Interviewer: A methionine on a helix of the target, a SUN domain-containing protein from Pelodiscus sinensis, meets both helices of a 63-residue minibinder.

The target sequence is: MEGILHSVQEILEESDIPGENRDQVLEMINVAFKKVYEDRVQMPDWAQKSIGATIDTDRTSKSYELGKTEGCCFSSWFFSSANPPDIILQPDVHPGNCWAFQGSQGQVVIRLPEKIYPTAVTIQHISKAISPSGDVTSAPKDFAVCGLNEETGKETLLGTFIYDSGKESIQTFQLEGELSKSFVYIKFNVLSNWGNAEYTCVYRVRVHGKRTNSS

The starting binder is: QSEAELEELYQSAIRVLYRVLKRNRHLFANEEEYEEVEAEAIKEIEKYIEALRRARRRAAAAQ

Predicted complex (target, then binder):
Amino acid sequence: MEGILHSVQEILEESDIPGENRDQVLEMINVAFKKVYEDRVQMPDWAQKSIGATIDTDRTSKSYELGKTEGCCFSSWFFSSANPPDIILQPDVHPGNCWAFQGSQGQVVIRLPEKIYPTAVTIQHISKAISPSGDVTSAPKDFAVCGLNEETGKETLLGTFIYDSGKESIQTFQLEGELSKSFVYIKFNVLSNWGNAEYTCVYRVRVHGKRTNSS
Amino acid sequence: QSEAELEELYQSAIRVLYRVLKRNRHLFANEEEYEEVEAEAIKEIEKYIEALRRARRRAAAAQ
């Protein structure tokens, strides 16, 4: 499966597709295969609402209410509600349907359905082409991933990374110390964004790891 | 105009998808796996095209 993404580049170079359409085809194919690849690689995503992952709201930043758009909806009541943070645990990503927090710094703490040895995280945003605002400045930029001790709350840093808004919308980051400790709580700590002064959007966070087999 | 451009983009994506699948046929364990990957990939492409359609309508309404 890993070799498929390499051949996408080769095939696009061989194709007679104009530049902007080429970038969009590349994005569509990459999103499709990265989603399918995760399903096939046996690199399970533990941060799924459907299997019992939840948001620890006490340690998660307050939700920011995204603005109103009068031309798109029938009721201002609809736009008075902030998206809950558990939207980031759902598999389908829709433009504009993200969890937001105020400013450029914030965090979310995910309670996994069971204790795991974390190995990687995957961050998904959306491409500029489909963004409702016409840009992706609300995307996270610098972020840290921590495991939290379930009894003490002590943080263990698992890595610091940069989500590059100029690259593919779905990016995977390999964590450090994958076999040293297990965690049921994972903190995604956003340290900066790509230029939006008002808020930061998080569309989807995946947490990969190996089961402890502790039962 | 815009719809014709989206149709052309869709067809380009589908052509590339099938060339990628054909070139990498050997990486699939069986026909069932190939068919599942094909179906999910087409679904994601269709979803992206619809999101583009909505984004272009939104931009047009704001003008």

How do they fit together?

Designer: That residue is target Met28, in a hydrophobic stretch with Ile11, Val25 and Phe33. The binder's first helix covers this stretch, while its second runs from target Arg40 past Lys35 toward Ile130. All structures and binding outcomes here are computational estimates, and none has been measured.

Interviewer: What does Glu33Gly do in the binder's second helix?

Designer: Predicted affinity falls. Glutamate rests against target Arg40, which glycine hardly reaches. The lost packing may be responsible, as may glycine's poor helix propensity.

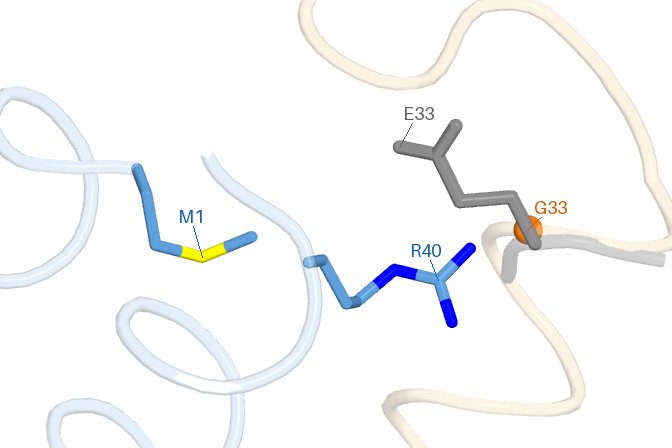
Glu33Gly near target Met1 and Arg40, with the old side chain gray, the new orange and target residues blue. These views use one predicted model apiece and draw its polar contacts as dashes; some don't hold up in repeat predictions, and the text doesn't count them.

Interviewer: And Glu36Arg, a turn along?

Designer: This design is predicted to bind better and becomes the incumbent. A salt bridge to target Arg40 gives way to neighboring positive charges, so the local contacts don't explain the gain. Elsewhere, binder Tyr48 adds a hydrogen bond to target Gln24.

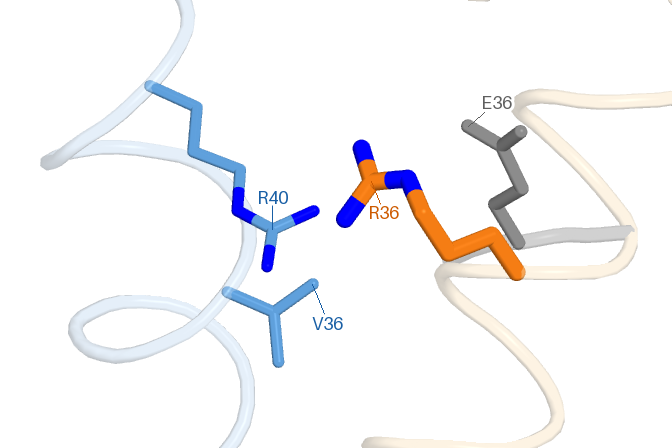
Glu36Arg beside target Val36 and Arg40.

Interviewer: With Arg36 carried forward, what about Tyr48Met in the same helix?

Designer: It underperforms in silico. Tyrosine hydrogen-bonds to target Gln24 and Ser127 and lies against Glu27, Met28 and Ile130. Methionine reaches only Met28 and Val31, suggesting that the ring and hydroxyl help span this part of the target.

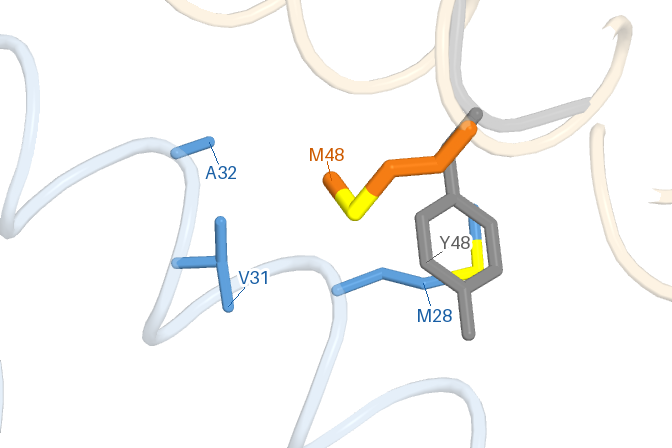
Tyr48Met with target Met28, Val31 and Ala32, the old binder overlaid on the new pose.

Interviewer: How does Lys47Tyr fare next door?

Designer: Predicted affinity decreases. Lysine forms a salt bridge with target Asp92, though it sits near target Lys35. Tyrosine instead packs against target His94 and hydrogen-bonds to it and the Val93 backbone, which apparently fails to compensate.

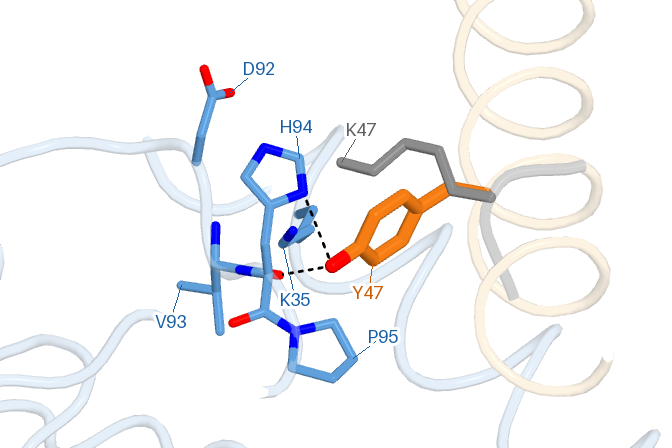
Lys47Tyr with target Lys35, Asp92, Val93 and His94.

Interviewer: What happens with Ala51Leu, farther along that helix?

Designer: Predicted affinity rises, making Glu36Arg/Ala51Leu the incumbent. Alanine touches target Ile130, while leucine also reaches Pro95 in a target loop, plausibly burying more nonpolar surface. Binder Asn24 also gains a hydrogen bond to the backbone of target Ile4.

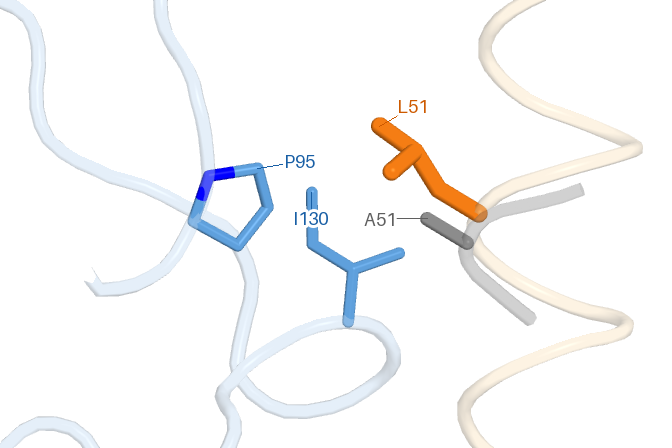
Ala51Leu beside target Pro95 and Ile130.

Interviewer: And Phe28Trp, in the binder's connecting loop?

Designer: It is predicted to bind more weakly than the new incumbent. Phenylalanine nestles against target Ile4 and Tyr37, whereas tryptophan only grazes them and Phe33. The larger ring probably fits less well.

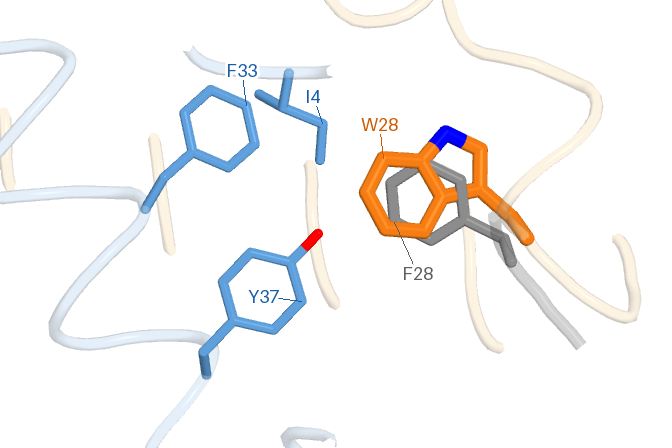
Phe28Trp among target Ile4, Phe33 and Tyr37.

Interviewer: What about Leu17Ile in the first helix?

Designer: Predicted affinity is essentially unchanged, so the incumbent stays. Both isomers contact target Phe33, and isoleucine adds Ile29. Packing lost elsewhere, at target Leu12 and Met28, may offset that addition.

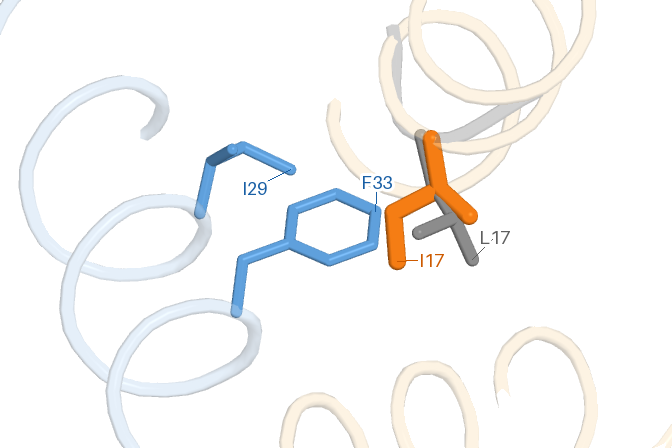
Leu17Ile beside target Ile29 and Phe33.

Interviewer: How does Glu44Asp do in the second helix?

Designer: Predicted affinity falls sharply. Glutamate lies against target Ala32 and Lys35 and forms a salt bridge with the lysine. Aspartate keeps only the Ala32 contact. It carries the same charge, but with one methylene fewer it seems unable to reach its partner.

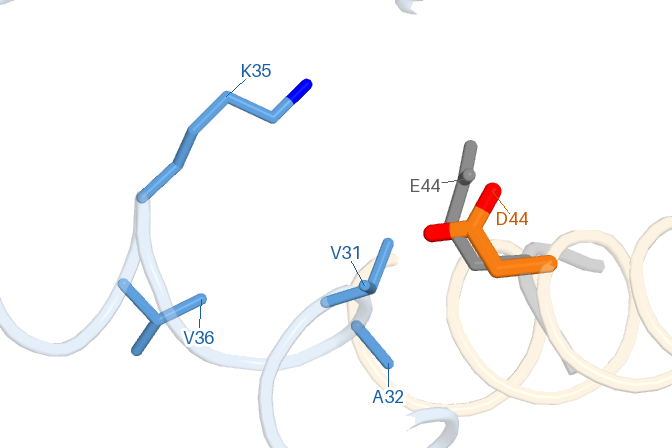
Glu44Asp with target Val31, Ala32, Lys35 and Val36.

Interviewer: And Glu40Met, a turn earlier?

Designer: That design is predicted to bind far worse. Glutamate touches target Val36 and pairs with Arg40. Methionine keeps Val36 and meets target Asp39, but cannot form the salt bridge, a likely cost.

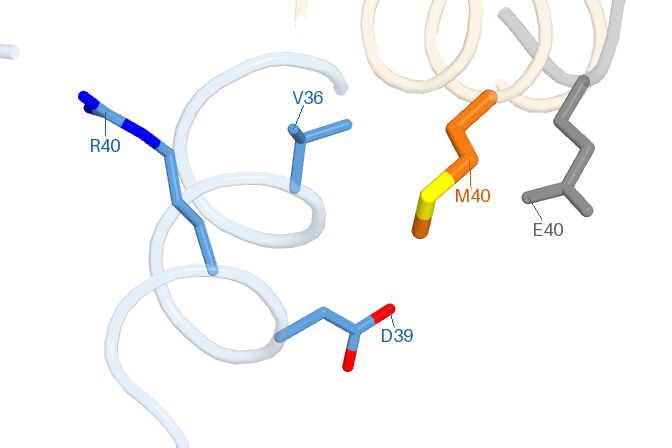
Glu40Met near target Val36, Asp39 and Arg40.

Interviewer: What does Val16Lys do in the first helix?

Designer: It greatly decreases predicted affinity. Valine sits among target Leu12, Val25 and Ile29, and lysine among Ile11, Leu12 and Val25. Placing a charge in such oily surroundings probably costs hydration with nothing in return.

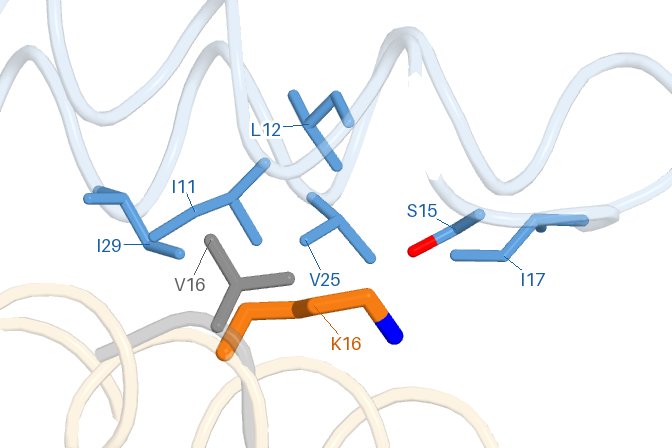
Val16Lys among target Ile11, Leu12, Val25 and Ile29.

Interviewer: What about Ala13His, a turn before it?

Designer: The design underperforms badly in silico. Alanine lies against target Met28, and a ring may be too bulky there. The modelled placement of this variant is unreliable, so its contacts are unknown.

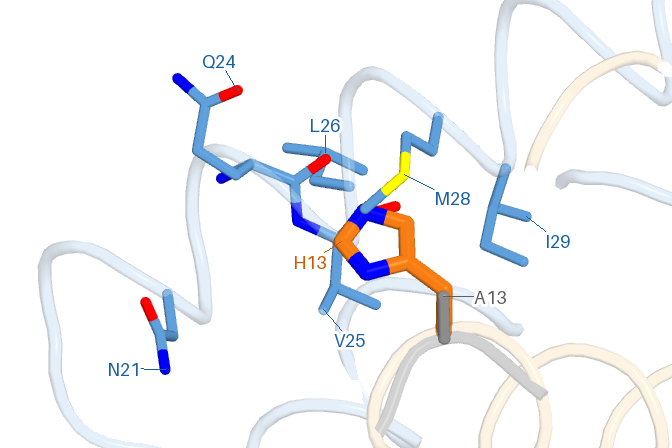
Ala13His overlaid on the earlier design's pose, near target Gln24, Val25 and Met28.

Interviewer: How does Tyr48Met fare with Leu51 present?

Designer: It is predicted to bind much more weakly. Methionine again contacts target Met28 and Val31, giving up Glu27, Ile130 and the Ser127 hydrogen bond. Losses in both backgrounds suggest that tyrosine's reach matters.

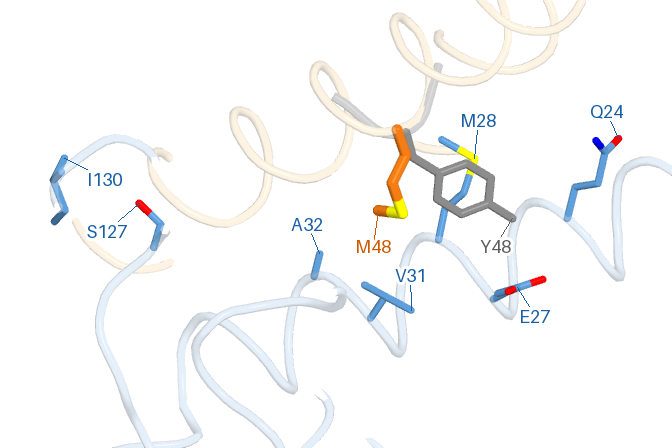
Tyr48Met with target Glu27, Met28, Val31, Ser127 and Ile130.

Interviewer: And Ala41Pro, within the second helix?

Designer: Predicted affinity falls steeply. Alanine only brushes target Ala32 and Val36, and the proline design has no dependable modelled arrangement. Proline lacks the backbone hydrogen a helix needs, so distortion is a reasonable guess.

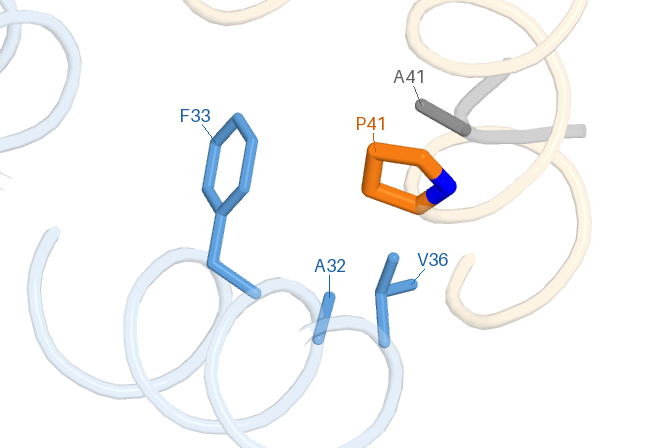
Ala41Pro near target Ala32, Phe33 and Val36.

Interviewer: What happens with Ala13Arg in the first helix?

Designer: There is a large decrease in predicted affinity. The complex is too uncertain to say what replaces alanine's contact with target Met28. Together with histidine, arginine suggests little tolerance for a large, polar side chain here.

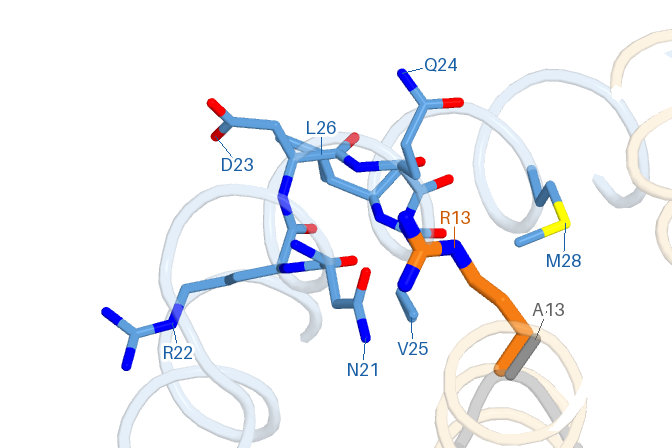
Ala13Arg overlaid on the earlier design's pose, near target Asn21, Val25 and Met28.

Interviewer: And Glu40Ser in the second helix?

Designer: This one is predicted to bind worse. Serine retains the contact with target Val36 but loses the salt bridge to Arg40. Since methionine loses it too, the negative charge probably matters.

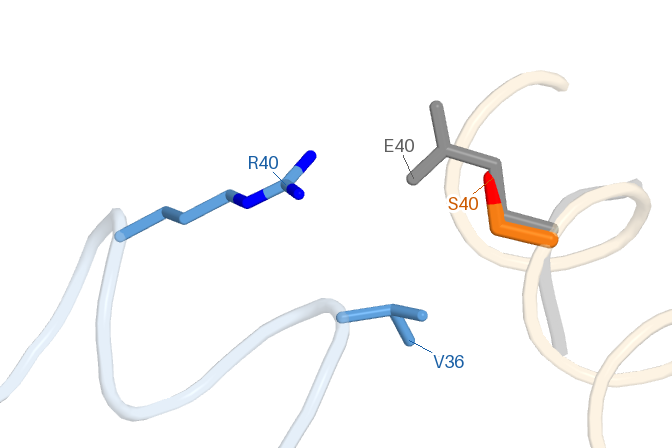
Glu40Ser beside target Val36 and Arg40.

Interviewer: What about Ala55Met, toward the binder's C-terminus?

Designer: Predicted affinity decreases greatly. Alanine skims target Ala129 and Ile130, and methionine merely skims Ile130, which doesn't explain so large a loss. Distant hydrogen bonds to target Ile4 and Tyr37 disappear, perhaps reflecting a shift of the binder.

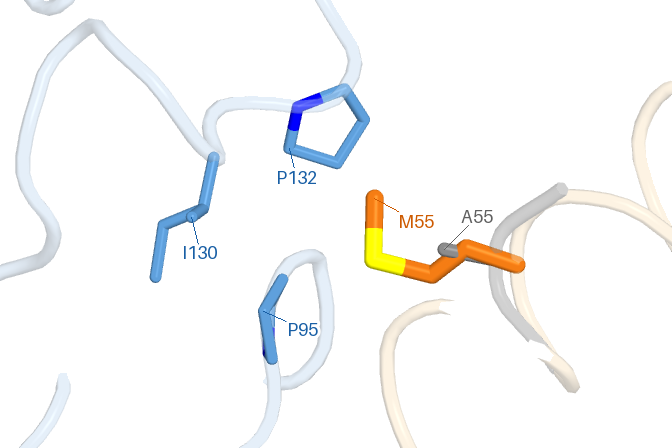
Ala55Met with target Pro95, Ile130 and Pro132, the old binder overlaid on the new pose.

Interviewer: Which design comes out best overall?

Designer: Glu36Arg/Ala51Leu, which has a confidently modelled interface and is predicted to bind far more tightly than the start.

Its sequence is: QSEAELEELYQSAIRVLYRVLKRNRHLFANEEEYERVEAEAIKEIEKYIELLRRARRRAAAAQ

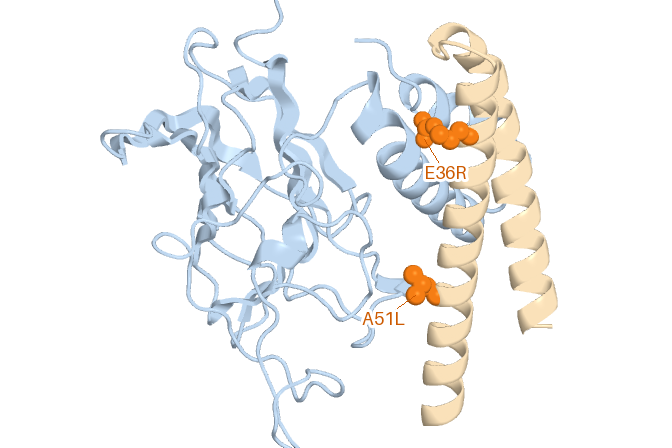
The final complex, with the target pale blue, the binder pale orange and the Glu36Arg/Ala51Leu side chains as orange spheres.

Interviewer: So what does this target want from a binder?

Designer: The predictions favor a closely fitted nonpolar face. That means a small residue at binder position 13 against target Met28, aliphatic residues at binder positions 16 and 17, and binder Phe28 against target Ile4 and Tyr37. On the second helix, they favor Tyr48 spanning target Met28, Ser127 and Ile130, and Leu51 covering target Pro95 and Ile130.

Beside that face, they favor glutamates at binder positions 40 and 44, reaching target Arg40 and Lys35 respectively. They also prefer binder Lys47 to tyrosine and, for unclear reasons, binder Arg36 to glutamate. Within the binder, they argue against bulk at positions 13 and 55, a positive charge at 16, a larger ring at 28, a shorter acid at 44, and helix breakers at 33 and 41.